Q: The target is a response regulator from Mucilaginibacter, or possibly one domain of it: MIANPLNVLLIDDDFLNNYISTKFIQRYFTNSNITSCLNGKIAIDLLADNKAKQPEFNYDYIFLDLNMPVMNGWEFLDQYTFLKIDPTVKSNLFLLTSSIHKDDVSKASKYPLIKEFITKPLYSEKIMEIFNVAQLSDSN

The starting minibinder has 65 residues: SDAAELRALVIRAVALVDINDPEDEDEILDLFERIQAFGPEGVRLSRIIMGIPAEPNEDDIYVFN

Co-folded model of the target and the binder:
């Protein structure tokens, strides 16, 4: 019997980060579907399309980089909210950054949907913390 | 040179990530931090080395399962 897959969305123009994070997640969550978008515009279009065509679907986790061309992370959050992509906040959204700055932390306080800042890339200890893998690993 | 250093860092990081050996995780993280220190050049070179277009486009959705 196969459990429902873990659905993860990575939004980061750094493909190497997306690839590294994907490999680390899949090491522990082999039944996962990981989607990578290389800018916020592509991601918002994907999510809007999903909302229109598959309204019951949601990503379990969204990892959003702040510094992206075309549509940065803040512009993405504004569109995500405006378009009511996830009005009941079913997805766990995390900000990714190469380094955490006080100005970004202060600005993030204006977006209650943000769960946490995380330094890139997602490494095993942080993955286990976020995904609560210890509890999942205890299941038969 | 800076360009040669960056290229060497990216090539090694990709190779280790492809192997995905838990023993390599600390090295992978160190390599990524050093690559990130080069800023946008690191992103562009990472894409080129991995065979991805240097500039984003509508085909920039990747699914791994």
């Amino acid at each position: 019997m196969i459990a429902n897959p873990l659905n993860v969305l990575l939004i980061d123009d750094d493909f190497l980060n997306n690839y590294i994070s994907t490999k680390f997640i899949q090491r522990y969550f082999t039944n996962s579907n990981i989607t990578s978008c290389l800018n916020g515009k592509i991601a918002i279009d994907l999510l809007a399309d999903n909302k229109a065509k598959q309204p019951e679907f949601n990503y379990d986790y969204i990892f959003l980089d702040l510094n992206m061309p075309v549509m940065n992370g803040w512009e993405f959050l504004d569109q995500y909210t405006f378009l009511k992509i996830d009005p009941t906040v079913k997805s766990n959204l995390f900000l990714l950054t190469s380094s955490i700055h006080k100005d970004d932390v202060s600005k993030a306080s204006k977006y209650p949907l943000i769960k946490e800042f995380i330094t890139k890339p997602l490494y095993s200890e942080k993955i286990m913390e976020i995904f609560n893998v210890a509890q999942l690993s205890d299941s038969n | 040179s800076d360009a040669a250093e960056l290229r060497a860092l990216v090539i090694r990081a990709v190779a280790l990530v492809d192997i995905n050996d838990p023993e390599d995780e600390d090295e992978i993280l160190d390599l990524f931090e050093r690559i990130q220190a080069f800023g946008p050049e690191g992103v562009r070179l990472s894409r080129i080395i991995m065979g991805i277009p240097a500039e984003p486009n509508e085909d920039d959705i990747y699914v791994f399962n």

Where does it sit?

A: Its helices cover a largely hydrophobic helical face, including target F15, L16, Y19, I20 and F24, while a short strand pairs with target I34 and S36. All structures and outcomes here come from computed predictions of the interface, not from measurements.

Q: What do binder mutations F32→Y, V43→R and I52→V do?

A: The predicted effect is positive. In helix 2, Y32 keeps a ring against target L16 and I20 and adds a hydrogen bond to target D14. In helix 3, R43 gains a salt bridge to target D13, while loop residue V52 still meets target F15. Either polar gain could contribute. This candidate becomes the parent sequence.

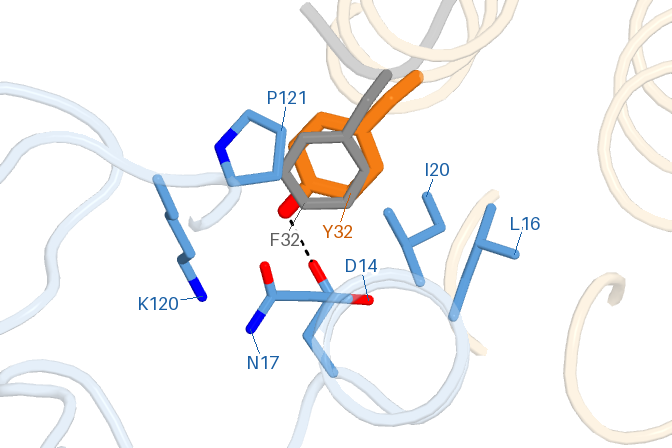
F32→Y near target D14, L16 and I20, with the old side chain gray, the new orange and target residues blue. In every panel, a dashed line is a polar contact in that particular model; some don't hold up in repeat predictions, and the text doesn't count them.

Q: What about Y32→F, V52→I and F64→L?

A: This candidate comes out far behind in the prediction, with no reliable pose to interpret. Two mutations restore starting residues, so suspicion falls on losing the strand's F64 ring, which rests against target T22.

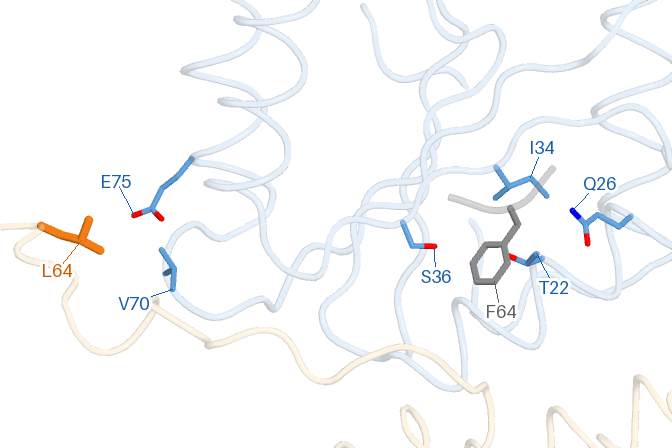
F64→L, overlaid on the earlier pose, near target T22 and I34.

Q: And R43→V, L45→A and V52→I?

A: Together they are predicted to be helpful. V43 gives up the salt bridge but still touches target D14, I52 stays on target F15, and position 45 makes no steady contact either way. Binder I61 gains packing on target T35 and C37, though no single mutation can be credited. The parent sequence is now the start plus F32→Y and L45→A.

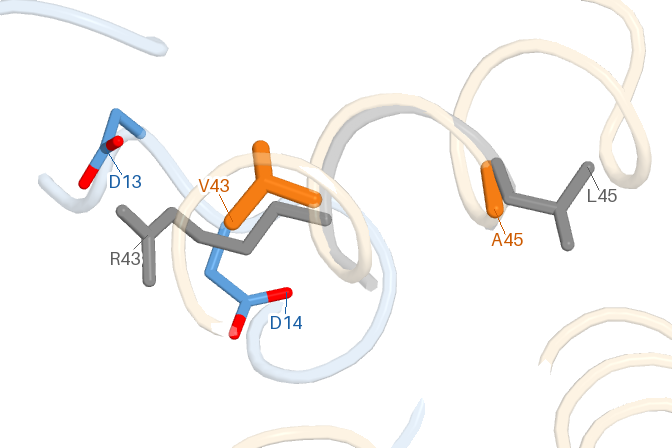
R43→V and L45→A, with target D13 and D14.

Q: How do V14→S, V43→R and N65→Q fare?

A: Their predicted effect is negative. R43 regains its bridge to target D13, S14 loses a faint touch between helix 1 and target L16, and the terminal residue remains marginal. The salt bridge evidently does not guarantee a gain.

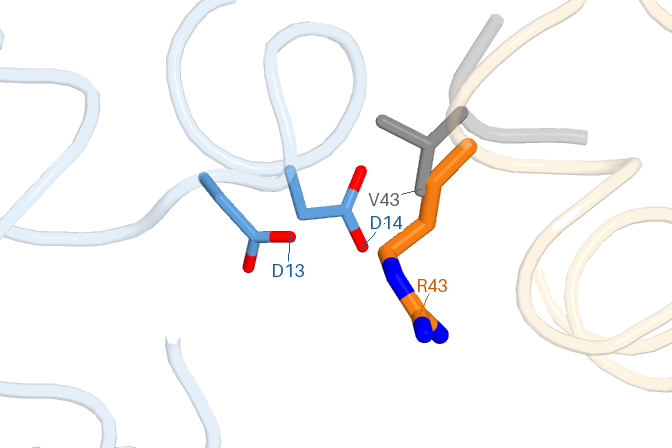
V43→R beside target D13 and D14.

Q: What happens with L29→V, E58→L and V63→F?

A: They are predicted to be harmful. In helix 2, the shorter V29 keeps target P121 but loses target Y123. Loop residue L58 reaches target L38 and P69, and F63 meets target T35, but binder D60 loses its backbone hydrogen bond with target L38. The new packing may come at the expense of strand pairing.

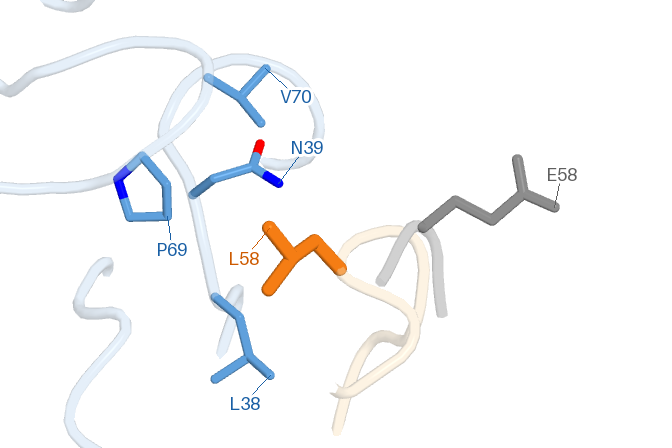
E58→L near target L38, N39 and P69, with the old binder overlaid on the new pose.

Q: And P22→E, I52→F and D60→N?

A: The predicted effect is strongly negative. Each position keeps its partner, target R27, F15 and L38 respectively, and E22 adds a hydrogen bond to target Y28. However, binder I61 trades target T35, C37 and L46 for I42, suggesting a less well seated strand.

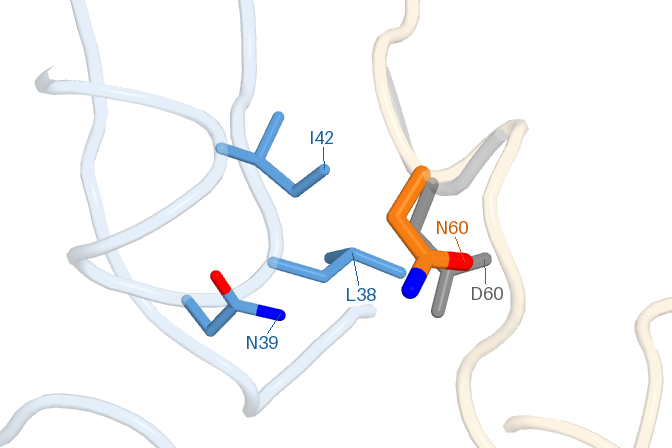
D60→N near target L38, N39 and I42.

Q: What of V17→W, M50→R and Y62→N?

A: These are predicted to be very harmful, and no dependable pose emerges. In the parent sequence, V17 and M50 both cover target Y19, while M50 and Y62 share target F15. Extra bulk, a charge and a lost ring plausibly disrupt this hydrophobic cluster.

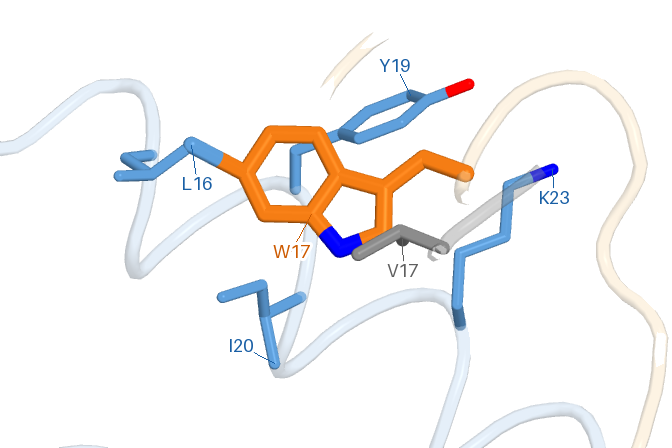
V17→W near target Y19, I20 and K23.

Q: How about L29→I, R47→L and Y62→W?

A: The candidate comes out behind in the prediction. I29 retains target P121 and Y123, and position 47 remains peripheral. W62 keeps target F15 and its backbone bond but loses target L38, so a larger ring may fit less well.

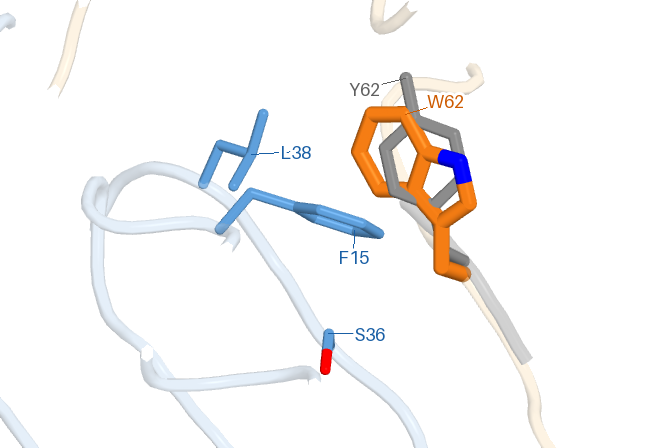
Y62→W beside target F15, S36 and L38.

Q: And L29→M, E58→L and I61→V?

A: Here the predicted effect is negative. M29 preserves leucine's contacts, but the smaller V61 keeps only target C37, losing target T35 and L46. L58 makes a backbone bond to target N39 while binder D60 releases target L38, as in the earlier candidate carrying E58→L.

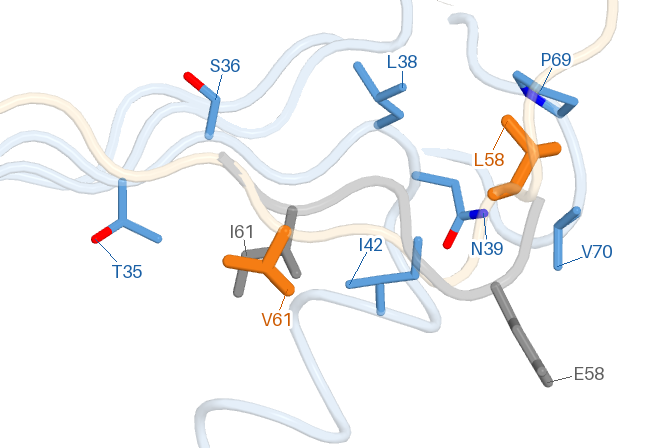
I61→V and E58→L near target T35, L38, N39 and V70.

Q: What do D18→L, I52→L and F64→L do?

A: They come out far behind in the prediction. In helix 1, L18 cannot reproduce aspartate's hydrogen bond to target Y19. L52 still meets target F15, but L64 loses target F15, Y19 and the backbone bond with target I34. Depriving target Y19 of two partners may be especially costly.

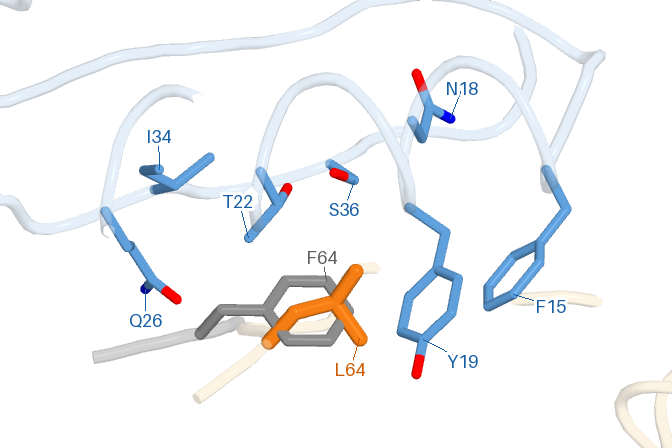
F64→L near target F15, Y19, T22 and I34.

Q: What about Q36→Y, S46→R and I61→T?

A: The combination is predicted to be very harmful. Y36 keeps a hydrogen bond to target S98. From helix 3, R46 gains a salt bridge with target D14, though binder Y32 stops packing there. The smaller, polar T61 only grazes the surface that isoleucine covers, a plausible source of the loss.

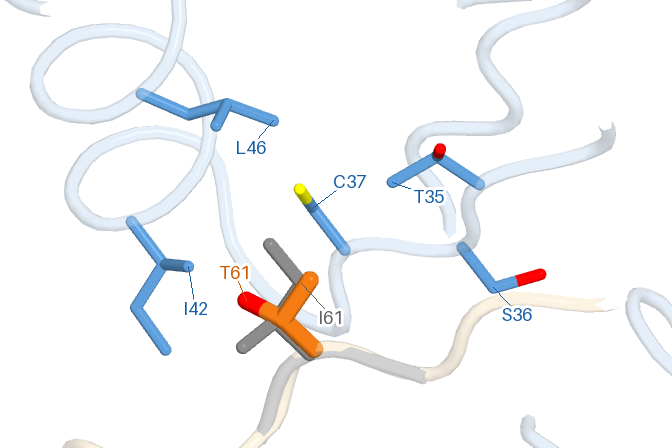
I61→T near target T35, C37 and L46.

Q: And D18→T, I35→S and I52→F?

A: Their predicted effect is strongly negative, with no trustworthy pose. The original residues engage target Y19, L16 and F15 respectively. Serine probably covers target L16 poorly, and phenylalanine may crowd the loop, but the causes cannot be separated.

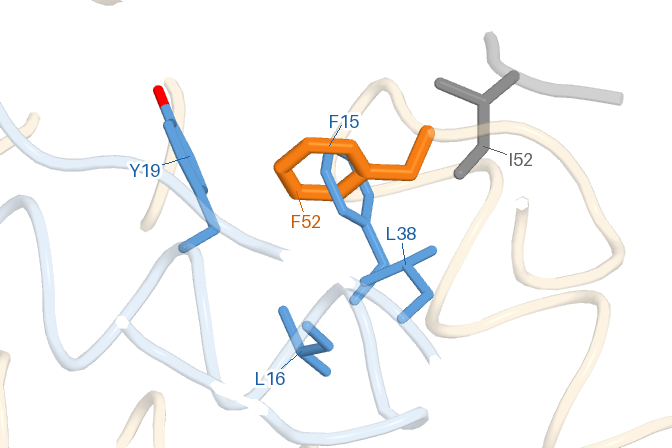
I52→F, overlaid on the earlier pose, near target F15 and L16.

Q: How do D18→E, I28→H and I61→L compare?

A: They come out behind the parent sequence in the prediction. E18 still bonds to target Y19, and L61 keeps isoleucine's partners and adds target I42. In helix 2, though, H28 loses target I20, and binder Y32 loses target L16 and I20. Thinner hydrophobic coverage may be responsible.

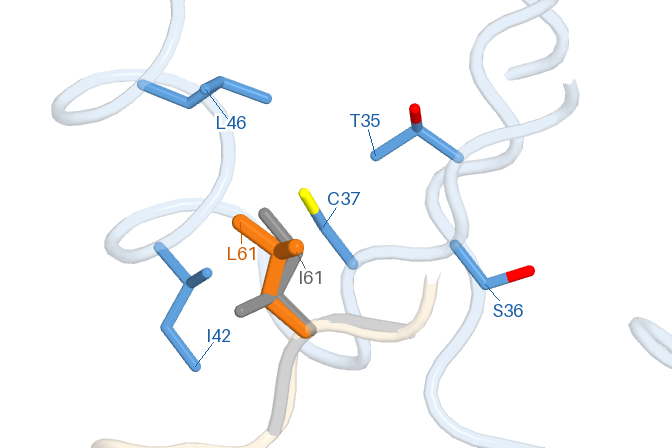
I61→L among target T35, C37, I42 and L46.

Q: What happens with Y32→F, V43→R and F64→L?

A: This set is predicted to be harmful. F32 keeps its packing but lacks the hydroxyl that bonds to target D14, and L64 keeps its backbone pairing but loses target Y19. The bridge from R43 to target D13 apparently does not compensate.

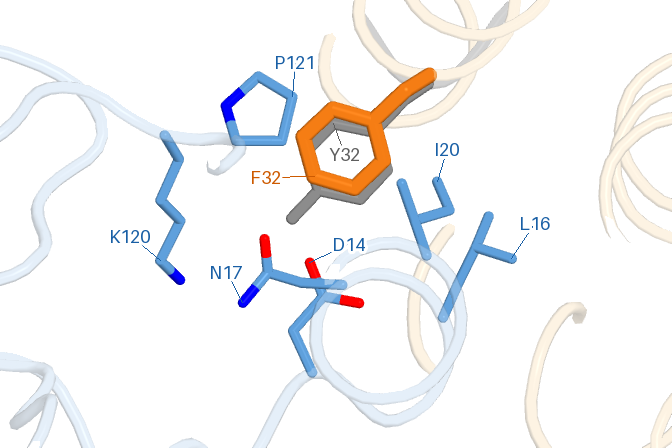
Y32→F near target D14, I20 and K120.

Q: And Y32→Q, M50→W and N57→Y?

A: In the prediction they fall far behind. Q32 bonds to target N17 and touches target I20 but gives up target D14, L16 and P121. In helix 3, W50 also loses target L16, while loop position 57 stays marginal. Uncovering that leucine is a likely cost.

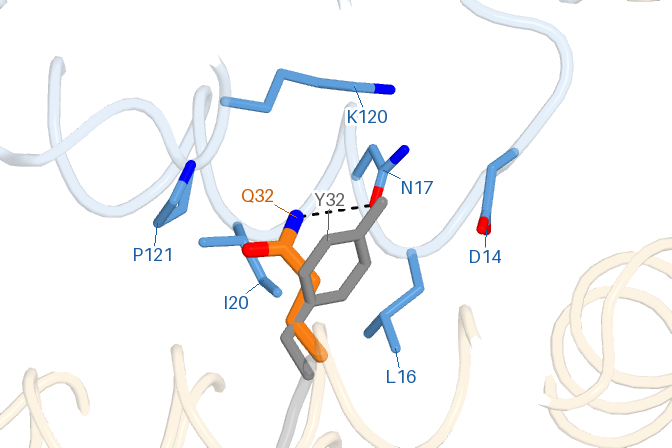
Y32→Q near target L16, N17 and I20.

Q: What of A15→E, Y32→F and A45→L?

A: They are predicted to be harmless, about level with the parent sequence, which is retained. Positions 15 and 45 make no steady contact before or after. F32 loses the hydrogen bond to target D14 but keeps its packing and adds target K120, suggesting that the ring matters more than the hydroxyl. This candidate is just the start plus A15→E, and the contacts do not explain why it keeps pace.

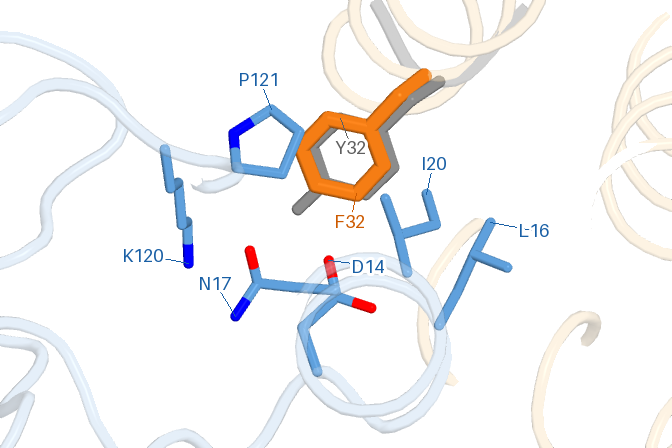
Y32→F among target D14, L16, K120 and P121.

Q: And V43→R, Y62→N and F64→L?

A: The predicted effect is negative. R43 bridges to target D13 again, but N62 loses target F15 and L38, and L64 loses target F15 and Y19. Backbone bonds to target I34 and L38 also disappear, although one forms to target Q26. The rings may help hold the strand in place.

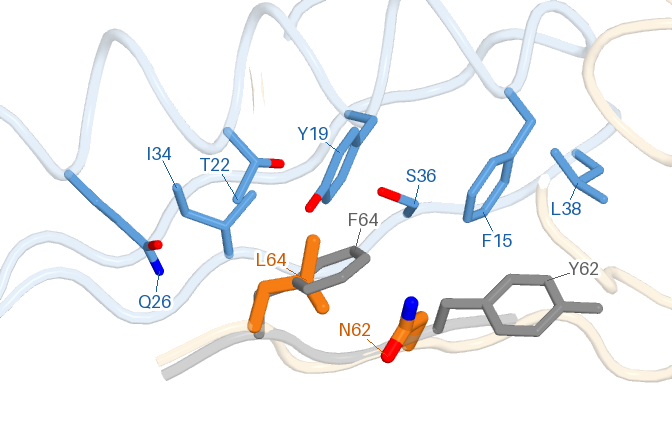
F64→L and Y62→N near target F15, Y19, I34 and L38.

Q: Which candidate is best overall?

A: The one differing from the start only by F32→Y and L45→A, which comes out far ahead of it in the prediction: SDAAELRALVIRAVALVDINDPEDEDEILDLYERIQAFGPEGVRASRIIMGIPAEPNEDDIYVFN

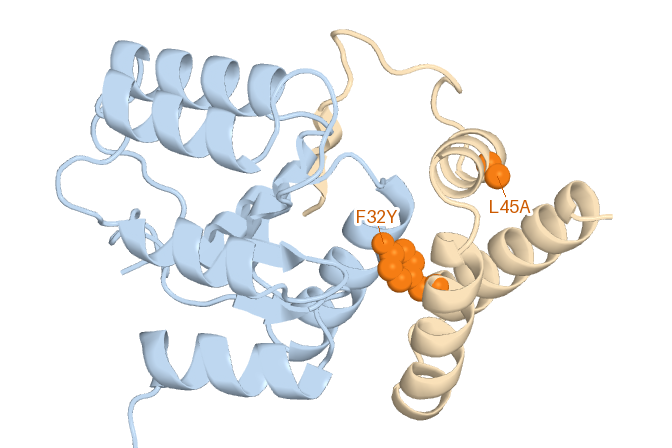
The final complex, with the target pale blue, the binder pale orange, and F32→Y and L45→A as orange spheres.

Q: What does this target want from a binder?

A: The predictions favor close hydrophobic coverage of its helical face by binder V17, I28, L29, I35, M50 and I52, with an aromatic ring at 32, either tyrosine or apparently phenylalanine. Around that patch, the favored design keeps polar links from binder D18 to target Y19 and from binder E25 to target R27 and S124, although E25 is never varied.

They also favor a strand whose backbone pairs with target I34, S36 and L38, supported by isoleucine at binder position 61 and the rings of binder Y62 and F64 against target F15.

The predictions disfavor candidates that shrink those strand residues, put polar groups into the hydrophobic patch, or add bulky rings at binder positions 17, 50 or 52. Salt bridges to target D13 or D14 do not appear to make up for lost packing. Because the mutations come in groups, each preference remains an inference.